# Editing a nanobody against U24-ctenitoxin-Pn1a

Our target was the spider protein U24-ctenitoxin-Pn1a: MVPNCDANGDYMPMQCYQGSNMCSCYDKSGNPITQPSTTLKSCKCLVERHEVESRNLIGSYIPQCEEDGTYQKSQCVGSIGVCFCVNPMTGEKKGDVTRGGVNC

We began with this nanobody: DVQLQASGGGSVQAGGSLRLSCVASQNIDKNALMGWYRQVPGSQRERVALIVSVVTEYAGSVEGRFTISRDNAKNSIYLQMNNLKPEDSAVYYCRADLTQVYWGQGTQVTVSS

A model of the two together, with the target as the first chain:
Amino acid sequence: MVPNCDANGDYMPMQCYQGSNMCSCYDKSGNPITQPSTTLKSCKCLVERHEVESRNLIGSYIPQCEEDGTYQKSQCVGSIGVCFCVNPMTGEKKGDVTRGGVNC
Amino acid sequence: DVQLQASGGGSVQAGGSLRLSCVASQNIDKNALMGWYRQVPGSQRERVALIVSVVTEYAGSVEGRFTISRDNAKNSIYLQMNNLKPEDSAVYYCRADLTQVYWGQGTQVTVSS
Repeated sequence: MVPNCDANGDYMPMQCYQGSNMCSCYDKSGNPITQPSTTLKSCKCLVERHEVESRNLIGSYIPQCEEDGTYQKSQCVGSIGVCFCVNPMTGEKKGDVTRGGVNC
Repeated sequence: DVQLQASGGGSVQAGGSLRLSCVASQNIDKNALMGWYRQVPGSQRERVALIVSVVTEYAGSVEGRFTISRDNAKNSIYLQMNNLKPEDSAVYYCRADLTQVYWGQGTQVTVSS
């Protein structure tokens, strides 16, 4: 795997074998945070989740991700008991929060 | 090791507005749960407003009148309190749930009839 980096020298989050659908998600320092996969569409959710989980915060929002690295359409914050819909590619909130579950 | 400094309290007549500020001594992750609580003498602290990421949540008694917000560049959260009522009089505390719970010192809000 030949690493791709941004203009600052940080690892791009998705790194792929040349000429292949086999990719992994990486942190900015080049540490892999997922196993190699052929189904990966994005790393945005997985990288955010990894960063938040590493901080061991009480009651924090931890993004819920699909196996392909996109955001699940519905997100929940268990500590306060609310859910909301998001854009699966960006994680941006769509609409209002609701108590309990939400259908997106 | 995290200090929270609450300010902006004061005395105001019913129907008035106040804005509370809570400044943290270091950067707080935007995904961390923060909030405002209030307490009158002889009662337990009650939740007023919570913020976590882009999500806010309010006690029913203040919904529509109070707005919590966060400015990550200033390590701060705010509580805009509009249409204040005498029953809103209390000491207001900010709280941050990090690896442990941190409380700020209180700031007094007094609303007169």

On the target, the site included helical Glu48 and Val52, a loop from Arg55 to Tyr61, and a largely hydrophobic patch of Val77, Ile80, Phe84 and Val97. Residues are numbered sequentially along each chain, not by an antibody scheme.

Every structure and binding outcome here was predicted by computer, not measured. Each design was compared with the baseline, the best design up to that point.

## 1. D97Y

Let's begin in the binder's CDR3, where Asp97 lay against target Ile58. With tyrosine there, predicted binding was unchanged. The ring kept that contact, and binder Leu33 reached target Gly59, to no evident benefit.

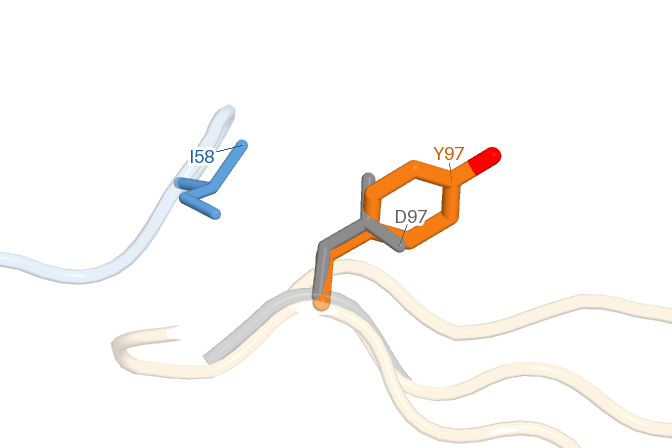
D97Y beside target Ile58, with the old side chain gray, the new one orange and target residues blue. The close-ups each come from a single predicted structure, whose polar contacts are dashed; the discussion ignores those that don't recur across predictions.

## 2. D29F

In CDR1, Asp29 formed a salt bridge with target Arg55 and touched target Leu57. Phenylalanine was computed to be strongly unfavorable. No reliable binding arrangement emerged, perhaps because the bulky ring did not fit.

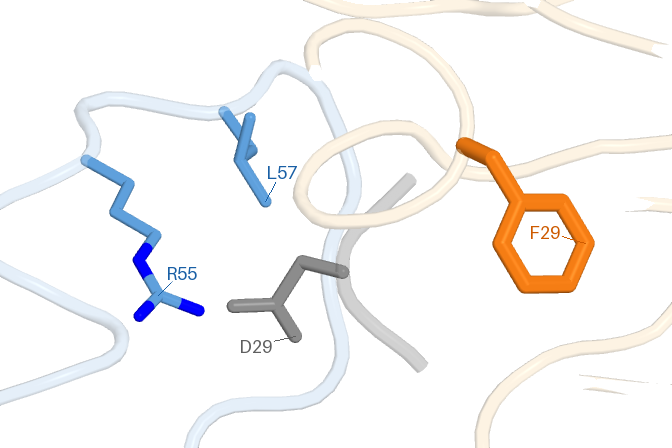
D29F overlaid on the baseline pose, near target Arg55 and Leu57.

## 3. K30L + N31Y

Binder Lys30 paired with target Glu48. Its neighbor Asn31 hydrogen-bonded to that glutamate, touched target Val52 and bonded backbone to backbone with target Tyr61.

Replacing both was predicted to be harmless. Leu30 found no stable partner, and Tyr31 lost the backbone bond, but it still bonded to Glu48 and lay against target Val52 and Arg55. Gains may have offset losses.

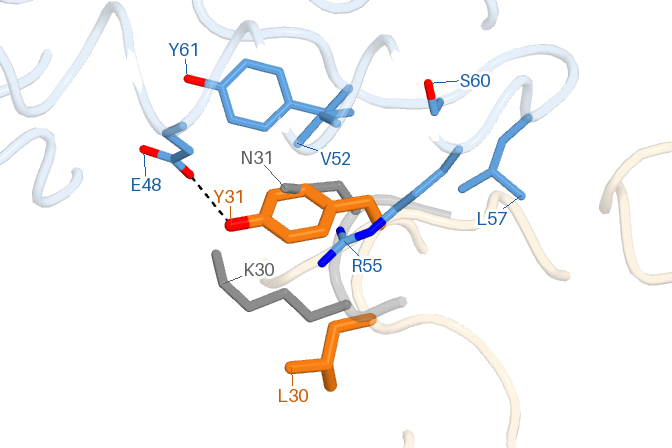
K30L + N31Y near target Glu48, Val52, Arg55 and Tyr61.

## 4. D29E

What about lengthening binder Asp29, the partner of target Arg55 and Leu57, by one carbon? This design ranked level with the baseline. Glutamate kept the salt bridge and both contacts, so either acid seemed to serve.

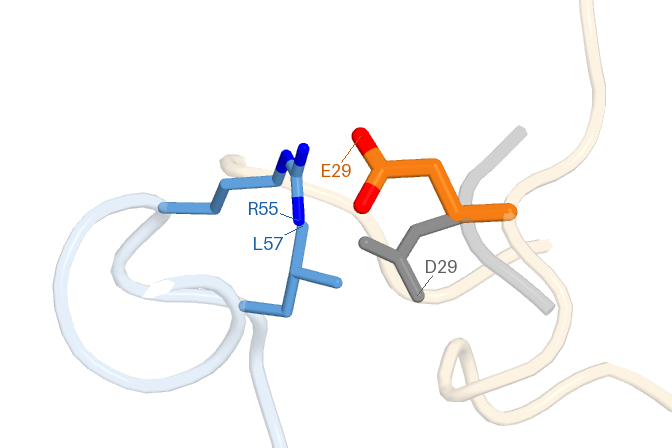
D29E beside target Arg55 and Leu57.

## 5. S53M + V101L

Ser53 in CDR2 rested on target Tyr61, while Val101 in CDR3 only grazed target Ile58. Enlarging both left predicted binding unchanged. Met53 stayed on Tyr61 and Leu101 settled against Ile58, but binder Lys30 lost its salt bridge. The added hydrophobic surface brought no net gain.

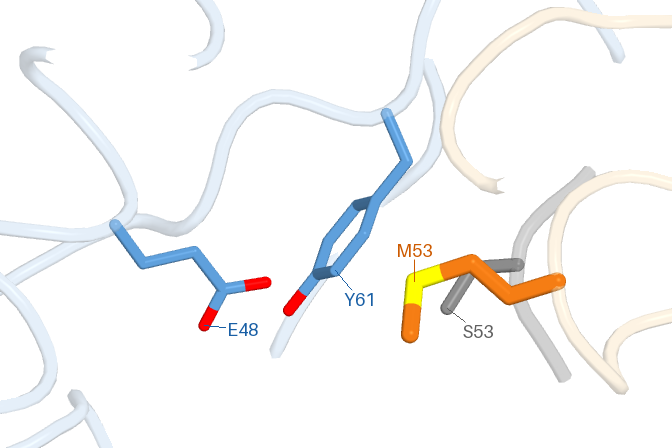
S53M, with target Glu48 and Tyr61.

## 6. D29P + A32V

These edits replaced binder Asp29, paired with target Arg55, and Ala32, which brushed target Leu57 and Ser60. The ranking hardly moved. Pro29 touched Arg55 and Val32 met Leu57. The salt bridges from binder positions 29 and 30 both vanished, suggesting neither was essential.

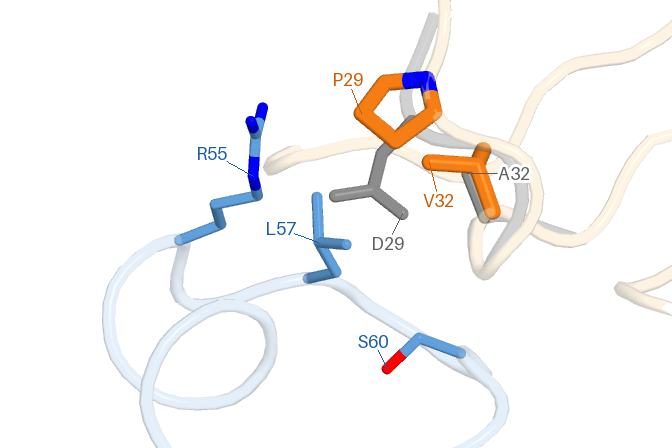
D29P + A32V near target Arg55, Leu57 and Ser60.

## 7. S53G + V55L

In CDR2, Ser53 touched target Tyr61, and Val55 sat on target Phe84 and Val97. Together, the edits were predicted to be harmless. Gly53 lost its contact, Leu55 kept only Phe84, and CDR1 let go of target Glu48. Binder Val52 picked up target Ile80, possibly compensating.

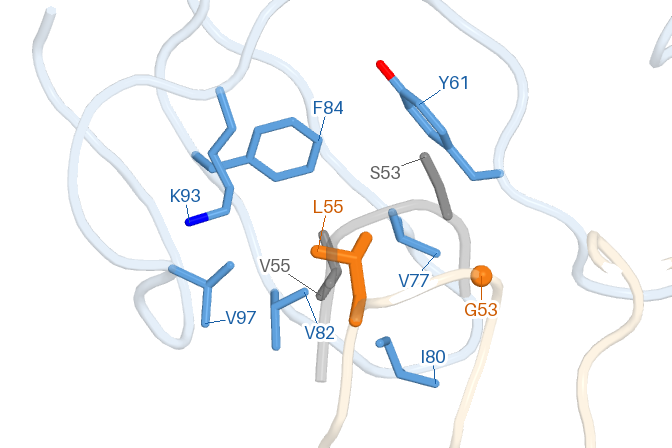
S53G + V55L near target Tyr61, Phe84 and Val97.

## 8. D29K

Now we come to a charge reversal at binder Asp29, opposite target Arg55. Predicted binding was unchanged. Lys29 still lay along Arg55, and although CDR1 lost its bonds to target Glu48, binder Asn31 gained one to Arg55. Charge at position 29 apparently mattered little.

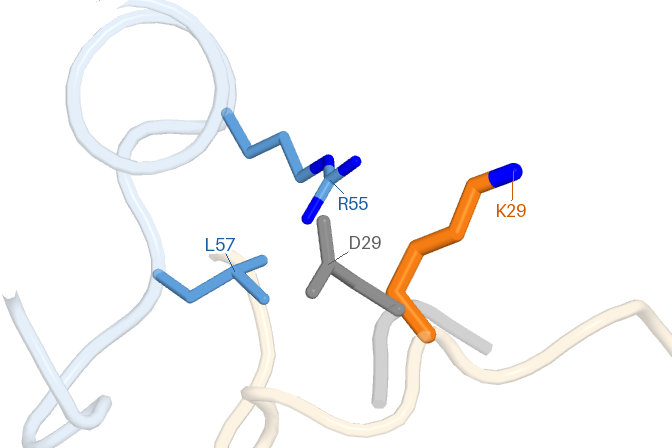
D29K beside target Arg55 and Leu57.

## 9. V52I

Binder Val52, in CDR2, nestled against target Ser60, Tyr61 and Val77. Isoleucine ranked higher and became the baseline.

It kept all three partners, and nearby binder Val54 gained a contact with target Phe84. One extra carbon probably filled this mostly hydrophobic space better while preserving valine's branched shape.

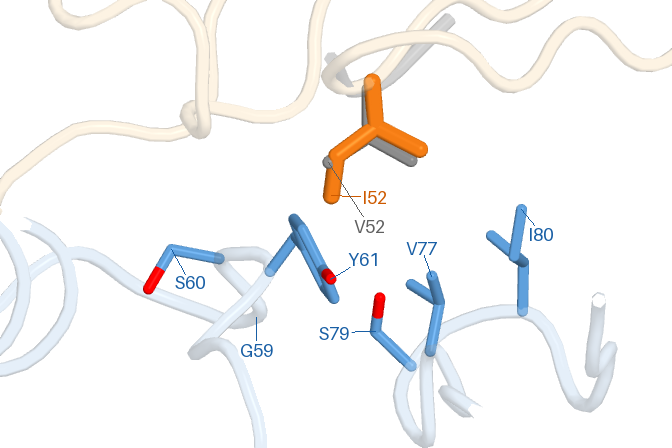
V52I among target Ser60, Tyr61, Val77 and Ile80.

## 10. D29P + T99E

Binder Asp29 still touched target Leu57 and paired with Arg55, while Thr99 in CDR3 skimmed the target loop from Arg55 to Ile58. Predicted binding improved, and both edits were carried forward.

Pro29 lay against Arg55 and Leu57, and Glu99 took over the salt bridge. Supplying that charge from CDR3 may have suited Arg55 better, though neither edit was tested alone.

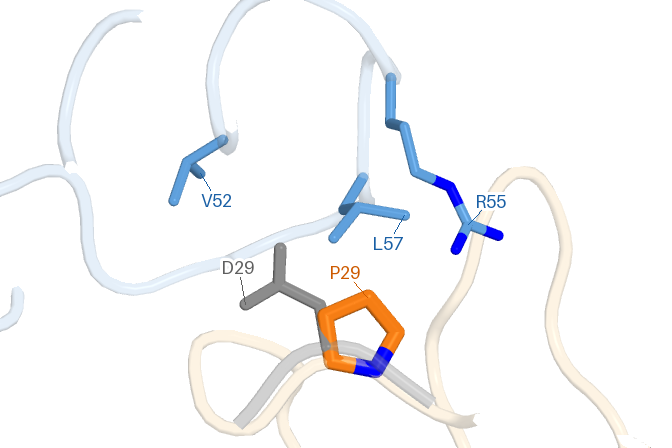
D29P near target Val52, Arg55 and Leu57.

## 11. P29F + E99T

Here phenylalanine replaced binder Pro29, which touched target Arg55 and Leu57, and threonine replaced Glu99, the arginine's salt-bridge partner. The design ranked far lower, and no trustworthy complex was predicted. Losing the bridge may have contributed, but Phe29 alone had produced a similar drop in design 2.

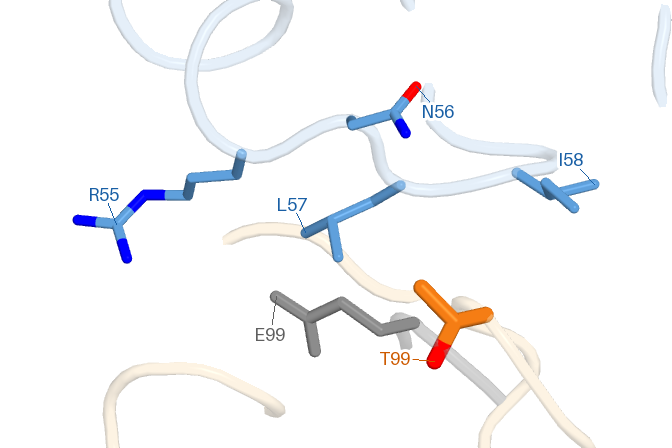
E99T beside target Arg55, Asn56, Leu57 and Ile58.

## 12. L33A + E57L

Binder Leu33 touched target Ile80, and Glu57 in CDR2 formed a salt bridge with target Arg99. The pair of edits was computed to be favorable, giving a new baseline.

The binder's new Leu57 gave up the bridge and met Ile80, as did binder Ile52, while Ala33 only brushed target Ile58 and Gly59. Shrinking position 33 may have let CDR2 close around Ile80, but the two contributions could not be separated.

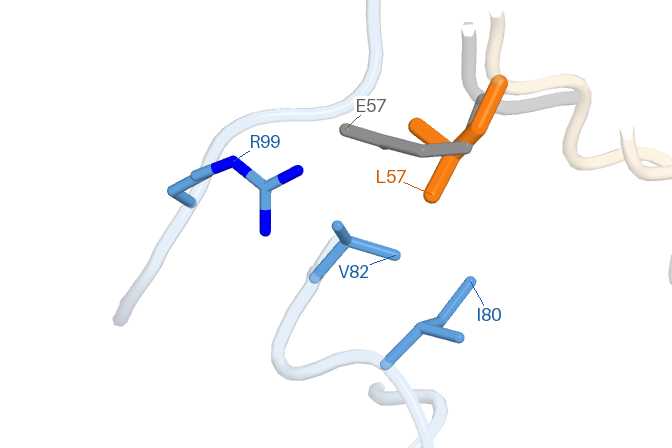
E57L near target Ile80, Val82 and Arg99.

## 13. N31S + V55N

Binder Asn31 bonded to target Glu48 and the Tyr61 backbone, while binder Val55 covered target Phe84 and Val97. Predicted binding was sharply reduced, leaving no dependable pose. Serine may have been too short to replace asparagine, or a polar amide may have suited the hydrophobic patch poorly. Either edit, or both, could have been responsible.

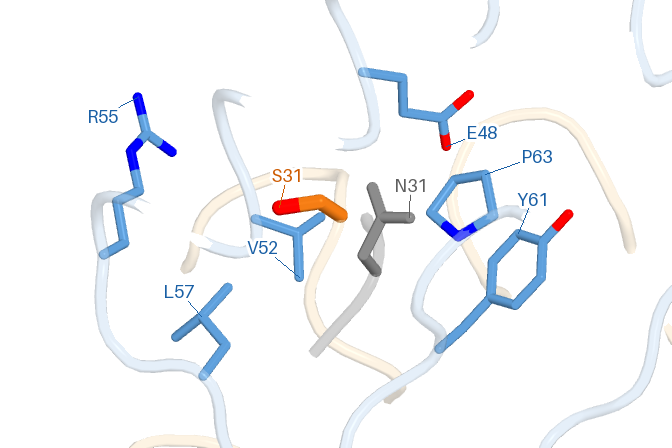
N31S near target Glu48, Val52 and Tyr61.

## 14. L50N + V101S

Two hydrophobic binder residues became polar: Leu50, which touched target Ile80, and Val101, at the fringe of target Ile58. This was predicted to be harmful. Asn50 made no lasting contact, while Ser101 remained marginal. Lost packing on Ile80 was the likelier cause, though it was not isolated.

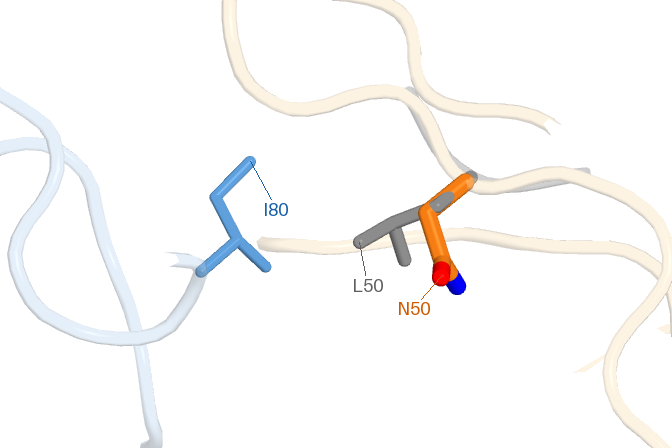
L50N beside target Ile80.

## 15. S53P

Next, proline replaced binder Ser53, which rested on target Tyr61. The design ranked much lower. Position 53 lost its contact, binder Asn31 lost its backbone-to-backbone bond with Tyr61, and binder Ile52 left target Val77. Since methionine and glycine had been tolerated, proline's backbone constraint probably distorted CDR2.

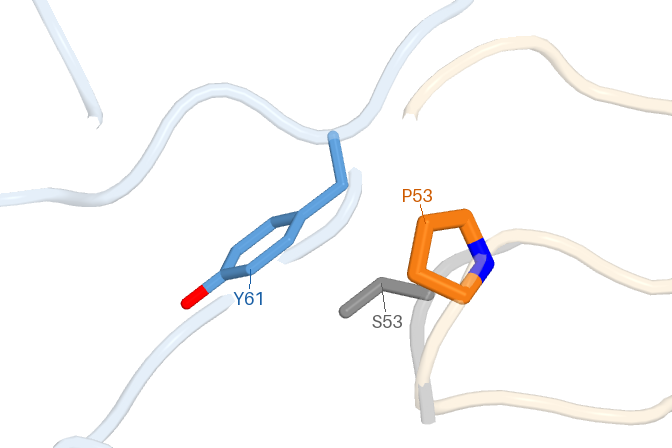
S53P beside target Tyr61.

## 16. L98I

Binder Leu98 lay against target Leu57 and bonded through its backbone to target Ile58. Its isomer, isoleucine, was computed to be unfavorable. The backbone bond survived, but the Leu57 contact disappeared. Branching closer to the backbone likely put the side chain's bulk in the wrong place.

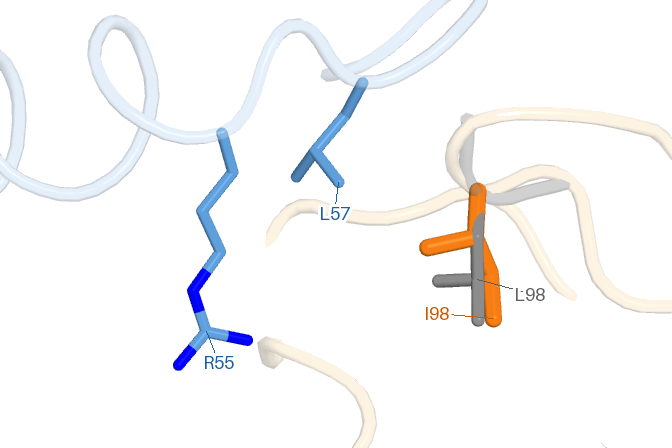
L98I near target Arg55 and Leu57.

## 17. A32Y + L57V

Binder Ala32 sat just within reach of target Leu57 and Ser60, and the binder's own Leu57 touched target Ile80. Predicted binding fell steeply, with no convincing placement on the target. Tyrosine may have crowded a space that had accepted valine, while the shorter side chain at binder position 57 may have fallen short of Ile80.

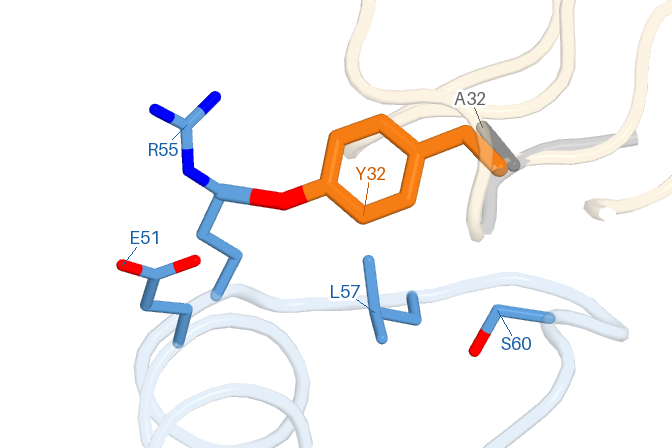
A32Y near target Glu51, Arg55, Leu57 and Ser60.

## What this target asks of a binder

The best was design 12, which carried D29P + L33A + V52I + E57L + T99E: DVQLQASGGGSVQAGGSLRLSCVASQNIPKNAAMGWYRQVPGSQRERVALIISVVTLYAGSVEGRFTISRDNAKNSIYLQMNNLKPEDSAVYYCRADLEQVYWGQGTQVTVSS

It ranked far higher than the starting nanobody, and its interface was predicted with confidence.

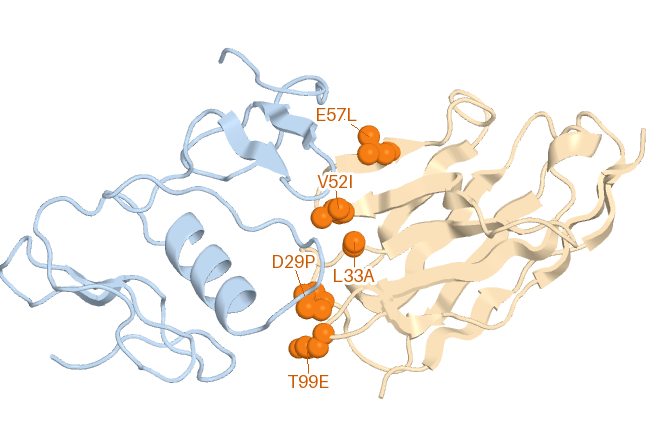
The final complex, with the target pale blue, the binder pale orange and side chains differing from the start as orange spheres.

The predictions favored a hydrophobic CDR2. Binder Leu50, Ile52 and Leu57 surrounded target Ile80, with Ile52 also reaching Tyr61 and Val77, and binder Val54 and Val55 covered target Phe84. A small residue at binder position 33 accompanied that arrangement.

Along the target's Arg55 to Tyr61 loop, they favored leucine at binder position 98 against target Leu57, and an acid at 99 facing Arg55. Backbone bonds from binder Leu98 to Ile58 and from Asn31 to Tyr61 held this edge, with Asn31 also bonding to target Glu48. The original salt bridges appeared expendable.

The predictions argued against phenylalanine at binder position 29, proline at 53 and isoleucine at 98. Less certainly, because these edits came in pairs, they discouraged polar residues at 50 and 55, a large ring at 32, and shorter side chains at 31 and 57.